# Side-chain recognition between a minibinder and a phage tail protein

The target is a phage tail protein from Victivallis, possibly a single domain of it.

Target sequence: MENIRSRFWELVAFLKEKAAARGVPAENFDAETATMTLLPGGHNLTETGWHLANFKYTGAILIERVKRADAVMILLHARAWLDDNDDTRDDYKLPEPTAALMPLDAGDLVDVVISCDFVDPVYISEADDGELSWCGKKFDPIDYDLWIAERGKVNEAPAEPEDAE

Starting binder, a 63-residue minibinder: GEEERKQAIRELIASLEGLIATAKGFIDEFERKGIFPKIVHVLKIHLASAQRDKAEAEVELAQ

In silico complex, binder last:
């Protein structure tokens, strides 16, 4: 969905920015997601909106022809970004990301693969002309990427699977 | 010297074994899930290259 932003694509955008600062062009990146599981949310009203769903998925990033030192820094940026920006990892017991640095014949260049699982909570708000019908009412999804990038805090919803307290 | 050369080859073999194991791990997971075929293709190229380099290093070690 074009209006729902994901933690994975935020990570990709961040890594492209950090890599560009080291002279690694965005064209060296190839990233994709797969294995989307549509999990129920808490079905509770939060400050963000109604917690409709959790989207669980795997993202992978291939970065080609990177100097080994730059690849290491990109991995450090990825770890730091996850620590600062993804508060779901412990709650959903997501496995730690994995990576491979694969040397090329051309000296100090490597190809890098990073694989990481994510859970993206999806919030919706009631709207009279909303496209989404749920529980007898009309809703639109909430674009939550602004909640993460500008505040420097995790976007916290009091999400319990059974009810809101 | 000769022993320094052989030790460097053993370290290269150990490094290649690590790379092979890592690449196989990604390939096995991604193929089992049917995901990321472009990345699997790149991983398989690296796996084949590492296996070839290891075989060559083993021949050199025996000399």
């Amino acid at each position: 969905m074009e209006n729902i932003r994901s933690r994975f694509w935020e990570l990709v955008a961040f890594l492209k920015e950090k890599a560009a600062a080291r002279g690694v062009p965005a064209e060296n990146f190839d990233a994709e997601t797969a294995t989307m599981t549509l999990l129920p949310g808490g079905h509770n009203l939060t400050e963000t909106g109604w917690h409709l769903a959790n989207f669980k998925y795997t993202g992978a990033i291939l970065i080609e022809r990177v100097k080994r030192a730059d690849a290491v820094m990109i991995l450090l940026h990825a770890r730091a970004w996850l620590d600062d920006n993804d508060d779901t990892r412990d709650d959903y017991k997501l496995p730690e990301p994995t990576a491979a640095l694969m040397p090329l014949d051309a000296g100090d260049l490597v190809d890098v693969v990073i694989s990481c699982d994510f859970v993206d909570p999806v919030y919706i708000s009631e709207a009279d002309d909303g496209e989404l019908s749920w529980c007898g009412k009309k809703f639109d999804p909430i674009d939550y990427d602004l909640w993460i990038a500008e505040r420097g805090k995790v976007n916290e919803a009091p999400a319990e699977p059974e009810d809101a307290e | 010297g000769e022993e320094e050369r052989k030790q460097a080859i053993r370290e290269l073999i150990a490094s290649l074994e690590g790379l092979i194991a890592t690449a196989k791990g990604f390939i096995d997971e991604f193929e089992r899930k049917g995901i990321f075929p472009k990345i699997v293709h790149v991983l398989k190229i690296h796996l084949a290259s590492a296996q070839r380099d290891k075989a060559e290093a083993e021949v050199e070690l025996a000399q």

All structures and effects described here come from computation, and none from experiment.

1. With Leu19→Ala in helix 1 and His46→Phe in helix 2, the binder is predicted to bind worse than the starting design. Leu19 lies against the target's Met102 and Pro103, whereas alanine only grazes its Leu101. Phe46 covers the target's Met102 and Pro103 but cannot reproduce histidine's hydrogen bond to Asp111. Either loss could matter, and the starting design is kept.

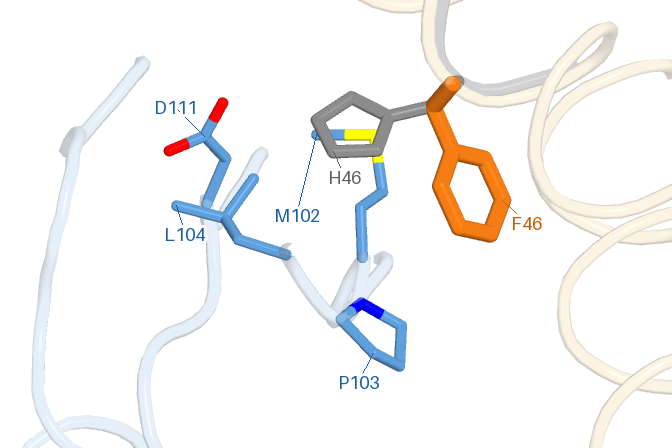
His46→Phe near the target's Met102, Pro103 and Asp111, with the old side chain gray, the new one orange and target residues blue. The close-ups each come from a single predicted structure, whose polar contacts are dashed; the discussion ignores those that don't recur across predictions.

2. Phe30→Gln in helix 1 and Leu43→Met in helix 2 make the modelled interface deteriorate sharply. The original side chains rest on the target's Ser115 and Met102, respectively. Glutamine is more polar and methionine more flexible than what they replace, but no reliable binding geometry emerges to show which matters.

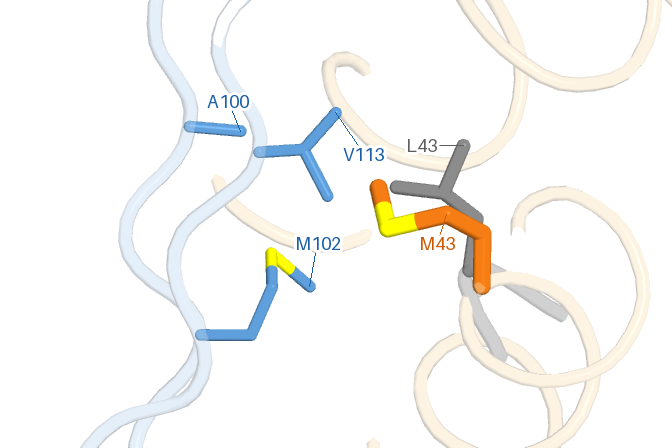
Leu43→Met beside the target's Ala100, Met102 and Val113.

3. The design carrying Thr22→Val in helix 1 and His46→Gln is predicted to bind far worse. Thr22 normally meets the target's Ala100, while His46 engages its Met102 and Asp111. The variant cannot be placed with confidence, so its contacts offer no explanation.

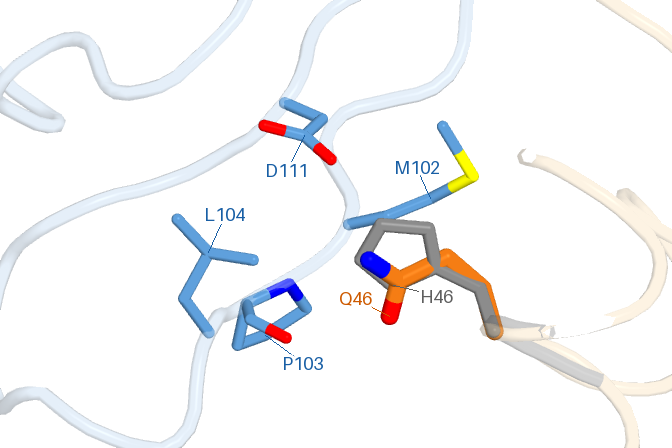
His46→Gln, overlaid on the earlier design's pose, near the target's Met102 and Asp111.

4. The modelled interface deteriorates with Lys33→Ser in helix 1 and Ile39→Phe in helix 2. Serine gives up lysine's faint contact with the target's Thr35 and Thr58. Ile39 fits against the target's nonpolar Ala60, Leu62 and Val113; phenylalanine leaves Val113 and spreads toward Ile61, Asp30 and Glu32. A ring beside carboxylates may be a poor exchange for compact hydrophobic packing.

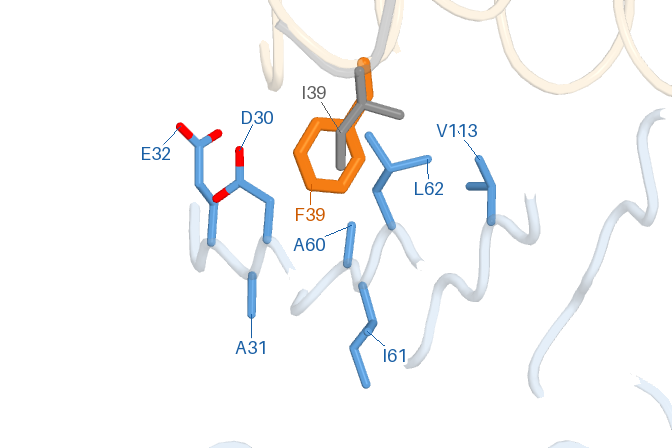
Ile39→Phe among the target's Asp30, Glu32, Ala60, Leu62 and Val113.

5. Combining Thr22→Gln, Phe30→Leu and, in the loop between the helices, Phe36→Gly gives a design predicted to bind better. Gln22 extends from the target's Ala100 to Met102. Leu30 only brushes the target's Ala60, Val113 and Ser115, and Gly36 surrenders a broad contact with its Glu32–Ala34 and Thr58–Ala60 stretches. The binder's Leu19 also loses the target's Met102.

In return, the binder's Glu29 hydrogen-bonds to the target's Ser115, and Lys33 lies along the target's Thr58 and forms a salt bridge with Asp117. Removing bulk may let these polar groups approach, though no single change can be credited. All three are carried forward in the best design so far.

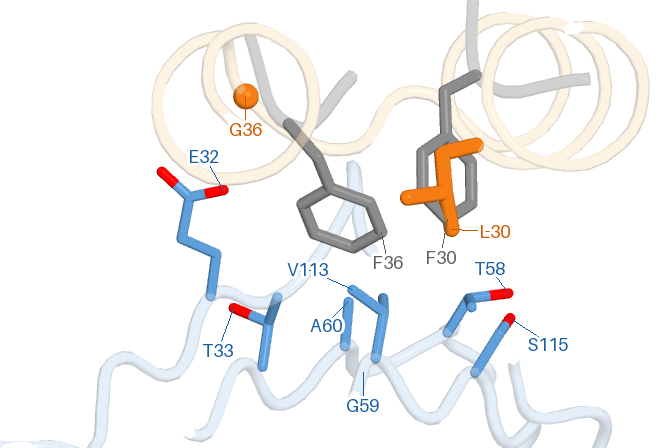
Phe36→Gly and Phe30→Leu facing the target's Glu32, Thr58, Ala60, Val113 and Ser115.

6. Leu19→Ala together with Lys33→Arg is predicted to bind much worse than the best design so far. Alanine loses leucine's contact with the target's Pro103. Arginine preserves the salt bridge to the target's Asp117 and adds a hydrogen bond to Thr58, although the binder's Ile35 slips off that threonine. The lost hydrophobic contacts are plausible causes, but arginine's bulk is not ruled out.

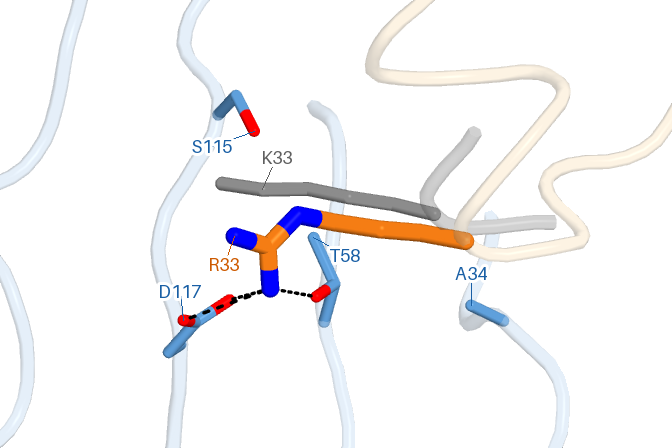
Lys33→Arg next to the target's Thr58 and Asp117.

7. A large deterioration of the modelled interface follows Phe26→Gln in helix 1 and His46→Trp. Phe26 spans the target's Thr98, Ala99, Ala100, Val113 and Ser115, small side chains that leave room for a flat ring; glutamine retains only Val113. Trp46 hydrogen-bonds to the backbone of the target's Pro103 but abandons Asp111 and Leu104. The binder's Glu29 also loses its bond to the target's Ser115.

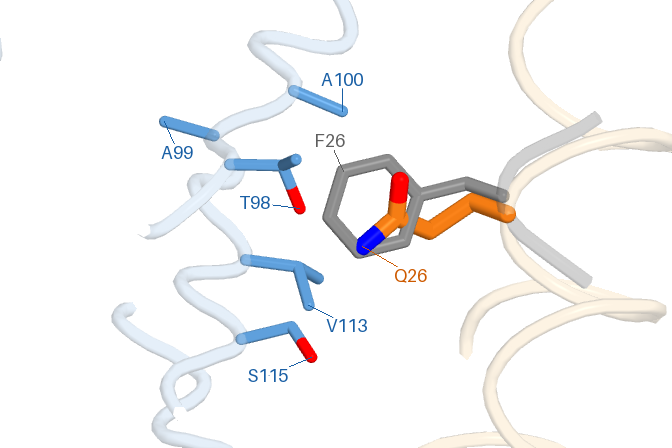
Phe26→Gln over the target's Thr98, Ala99, Ala100, Val113 and Ser115.

8. With Val42→Leu and His46→Asn, both in helix 2, the design is predicted to bind worse. Leucine meets the target's Leu62 as valine does. Asparagine keeps the hydrogen bond to the target's Asp111 but lacks histidine's packing against Met102 and Leu104, and the binder's Ile39 drifts off the target's Val113. The hydrogen bond alone may therefore be insufficient at position 46.

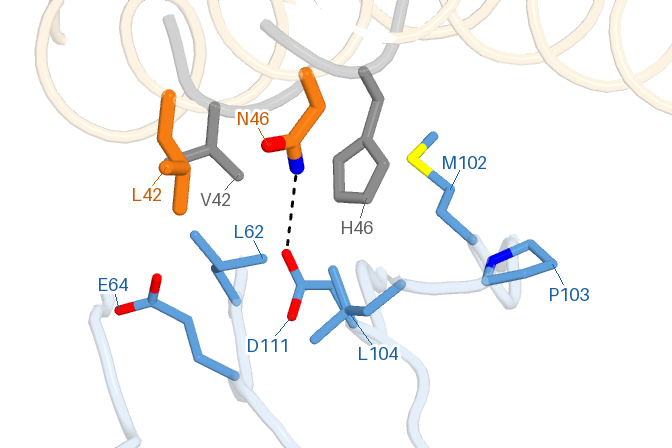
His46→Asn and Val42→Leu near the target's Leu62, Met102, Leu104 and Asp111.

9. Phe26→Asp and Leu43→Glu cause the modelled interface to deteriorate markedly. Of the ring's broad footprint, aspartate keeps just a trace of contact with the target's Ala100. Glu43 still lies on the target's Met102 and Val113, but puts a charge against nonpolar groups, where shedding water is probably costly. The bond from the binder's Glu29 to the target's Ser115 disappears too.

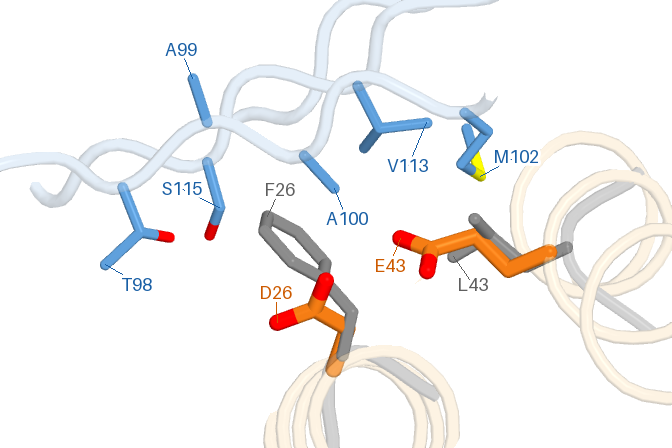
Phe26→Asp and Leu43→Glu opposite the target's Ala100, Met102 and Val113.

10. The design with Gln22→Glu, Lys33→Leu and Ile39→Lys is predicted to bind far worse, and it adopts a different pose. Position 22 moves from the target's Ala100 and Met102 to Pro103. Leu33 meets the target's Ala60 and Ser115 and cannot pair with Asp117. Lys39 leaves the hydrophobic patch around the target's Leu62 for salt bridges with Glu64 and Asp111, which apparently do not repay the losses.

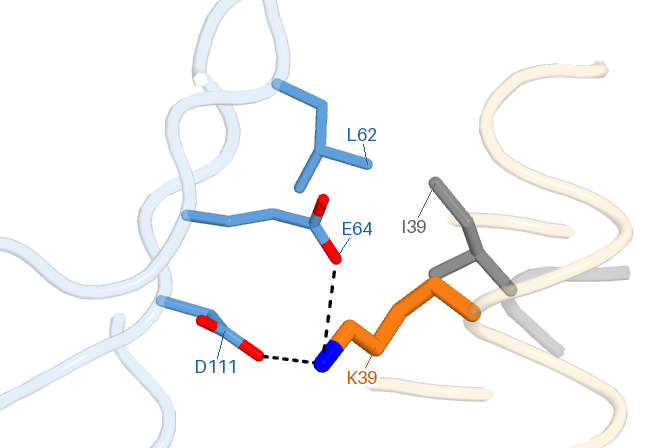
Ile39→Lys, with the old binder overlaid on the new pose, near the target's Leu62, Glu64 and Asp111.

11. The modelled interface deteriorates greatly under Gln22→Tyr, Glu29→Gln and Leu43→Phe. Beforehand, Glu29 in helix 1 hydrogen-bonds to the target's Thr98 and Ser115, while Gln22 and Leu43 both adjoin its Met102. Two added rings might crowd this region, but the variant's placement is too uncertain to tell.

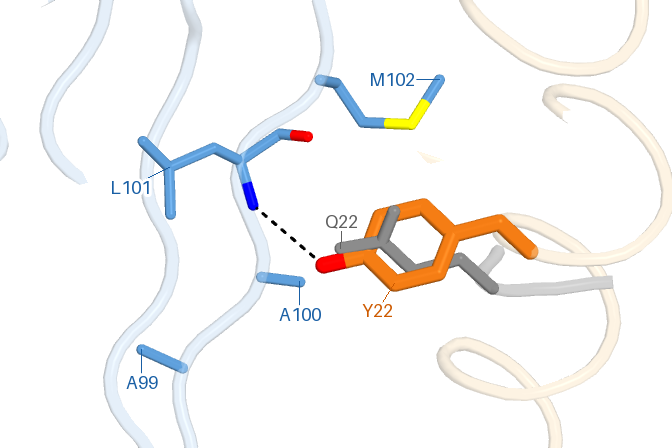
Gln22→Tyr beside the target's Ala100 and Met102.

12. Lys33→Asn, the loop change Ile35→His and Ile39→Leu yield a design predicted to bind much worse. Asparagine stays on the target's Thr58 but has no charge to offer Asp117. His35 keeps isoleucine's contacts and adds a hydrogen bond to the target's Glu32. Leu39 loses the target's Ile61 and Val113 while reaching Asp30. The missing salt bridge and altered packing may outweigh the polar gain.

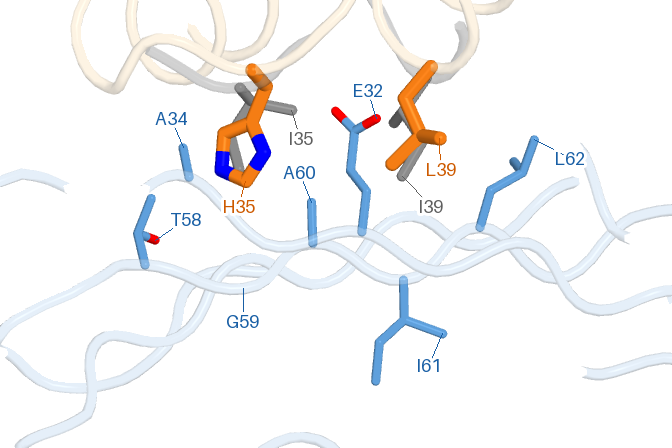
Ile35→His and Ile39→Leu against the target's Glu32, Ala34, Thr58, Ala60 and Leu62.

13. Introducing Phe26→His and Leu43→Phe leads to a steep deterioration of the modelled interface. Histidine, smaller and more polar than phenylalanine, retains only the target's Ala100. Phe43 adds that same alanine to leucine's contacts, yet the binder's Leu19, Gln22 and Glu29 lose the target's Pro103, Ala100 and Ser115, respectively. Helix 1 appears to need more than just any aromatic ring at position 26.

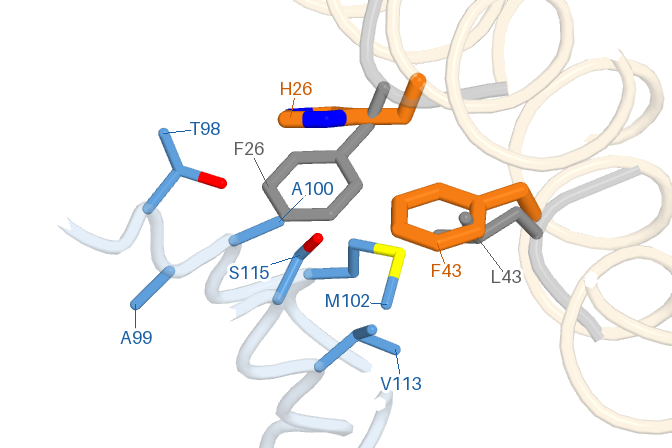
Phe26→His and Leu43→Phe near the target's Ala100, Met102 and Val113.

14. Paired with Ile39→Lys, Phe26→His is again predicted to bind far worse. No dependable model of the complex results. Both original side chains touch the target's Val113, so making both polar plausibly undermines the hydrophobic center of the interface.

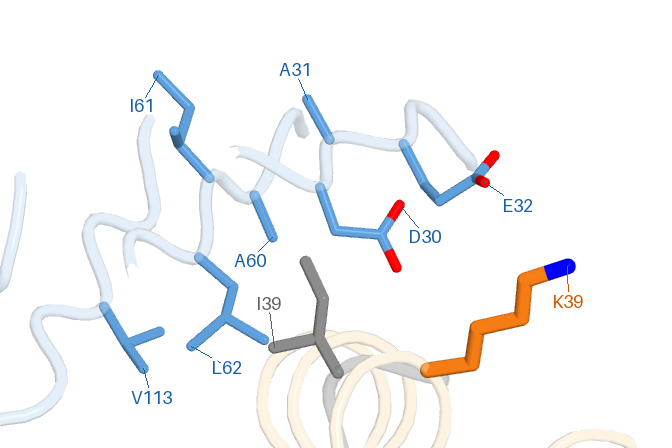
Ile39→Lys by the target's Glu32, Ala60, Leu62 and Val113.

15. With Leu19→Gly, Lys33→Pro and the loop change Gly34→Leu, the modelled interface deteriorates severely, and the binder finds no well-defined position. The changes remove the side chains that meet the target's Pro103 and Asp117. Glycine and proline also tend to destabilize helices, and leucine may restrict the turn, so the binder's own fold could be affected.

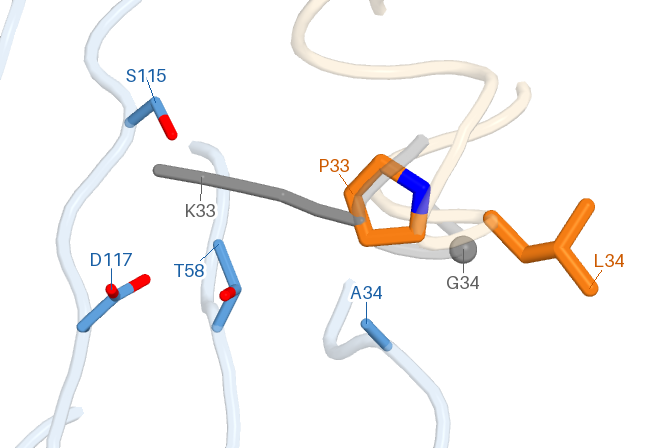
Lys33→Pro and Gly34→Leu, overlaid on the earlier design's pose, near the target's Ala34, Thr58 and Asp117.

16. The design with Leu30→Phe and Val59→Ala, late in helix 2, is predicted to bind better. The restored ring rests on the target's Ala60, Val113 and Ser115, which leucine only skims. Position 59 makes no lasting target contact in either form. The binder's Lys33 gains a backbone-to-backbone hydrogen bond with the target's Thr35, while Gln22 and Ile35 shed some contacts. Fuller packing at position 30 is the likelier cause, though it is not tested alone. Both changes enter the best design so far.

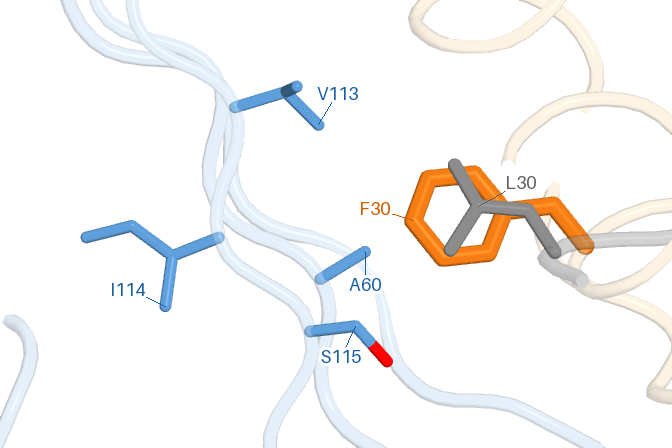
Leu30→Phe over the target's Ala60, Val113 and Ser115.

17. Glu29→Tyr, Ile39→Phe and His46→Tyr are together predicted to bind far worse than the best design so far. Tyr29 hydrogen-bonds to the target's Asp117 instead of Ser115, and the binder's Lys33 loses both Asp117 and Thr58, suggesting competition for the same site. Phe39 adds contact with the target's Ala31, while Tyr46 trades the bond to the target's Asp111 for packing on Pro103. The extra aromatic surface seems not to replace the polar pairings.

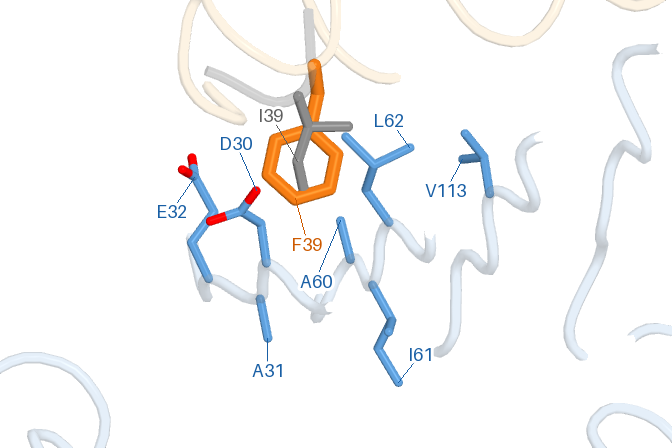
Ile39→Phe among the target's Asp30, Ala31, Glu32, Ala60 and Leu62.

18. The modelled interface deteriorates heavily with Phe26→Trp and Ile35→Glu, and no trustworthy pose is found. Tryptophan may be too large for phenylalanine's seat around the target's Ala100 and Val113. Glutamate could be repelled by the target's Glu32, which Ile35 contacts. Neither explanation can be checked.

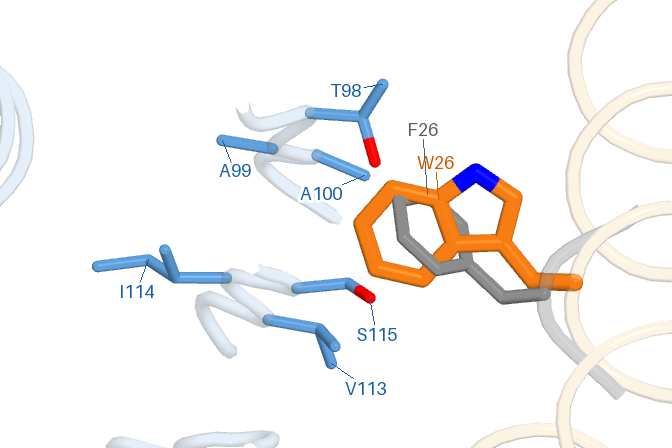
Phe26→Trp above the target's Thr98, Ala100, Val113 and Ser115.

19. Leu19→Val, Phe30→Tyr and Val42→Ala produce a design predicted to bind much worse. Val19 keeps the target's Pro103 but misses Met102, and Ala42 scarcely reaches the target's Leu62. Tyr30 preserves the ring's packing and hydrogen-bonds to the target's Ser115, while the binder's Glu29 loses that partner. Shortening two hydrophobic side chains probably costs more than the hydroxyl supplies.

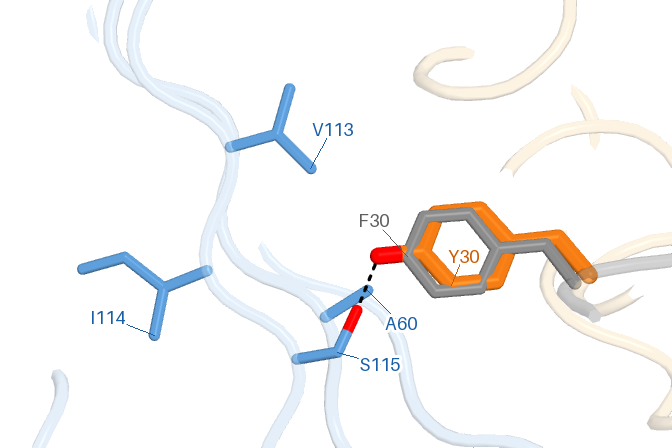
Phe30→Tyr beside the target's Ala60, Val113 and Ser115.

The best design overall is design 16. It differs from the start by Thr22→Gln, Phe36→Gly and Val59→Ala, is predicted to bind far better, and has a confidently modelled interface.

Final sequence: GEEERKQAIRELIASLEGLIAQAKGFIDEFERKGIGPKIVHVLKIHLASAQRDKAEAEAELAQ

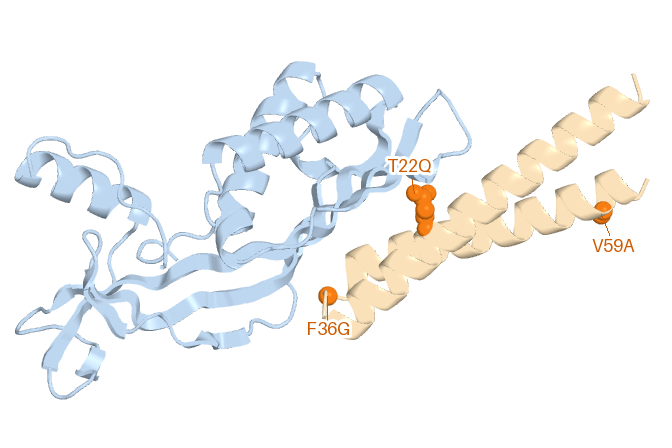
The final complex, with the target pale blue, the binder pale orange and the side chains that differ from the start as orange spheres.

Because the changes come in groups, preferences at single positions remain inferences. The predictions favor a hydrophobic center, with the binder's Phe26 and Phe30 covering the target's Thr98–Ala100, Ala60, Val113 and Ser115. Around them belong closely fitting aliphatic side chains: Leu19 on the target's Met102 and Pro103, Ile35 on its Glu32–Ala34 stretch, Ile39 and Val42 on its Leu62, and Leu43 on its Val113.

At the rim, the predictions favor specific polar partners: Glu29 for the target's Ser115, Lys33 for its Thr58 and Asp117, and His46, which both bonds to its Asp111 and packs against its Met102. Glycine at binder position 36 accompanies a close approach of the backbone to the target's Glu32, and the binder's Lys38 pairs with the target's Asp30. The binder's Asp53 remains near the target's like-charged Asp105, a possible repulsion left untested.

The predictions argue against polar or oversized replacements for Phe26, charges at binder positions 39 and 43, shorter side chains at position 19, and extra rings or hydrogen bonds gained at the expense of these pairings.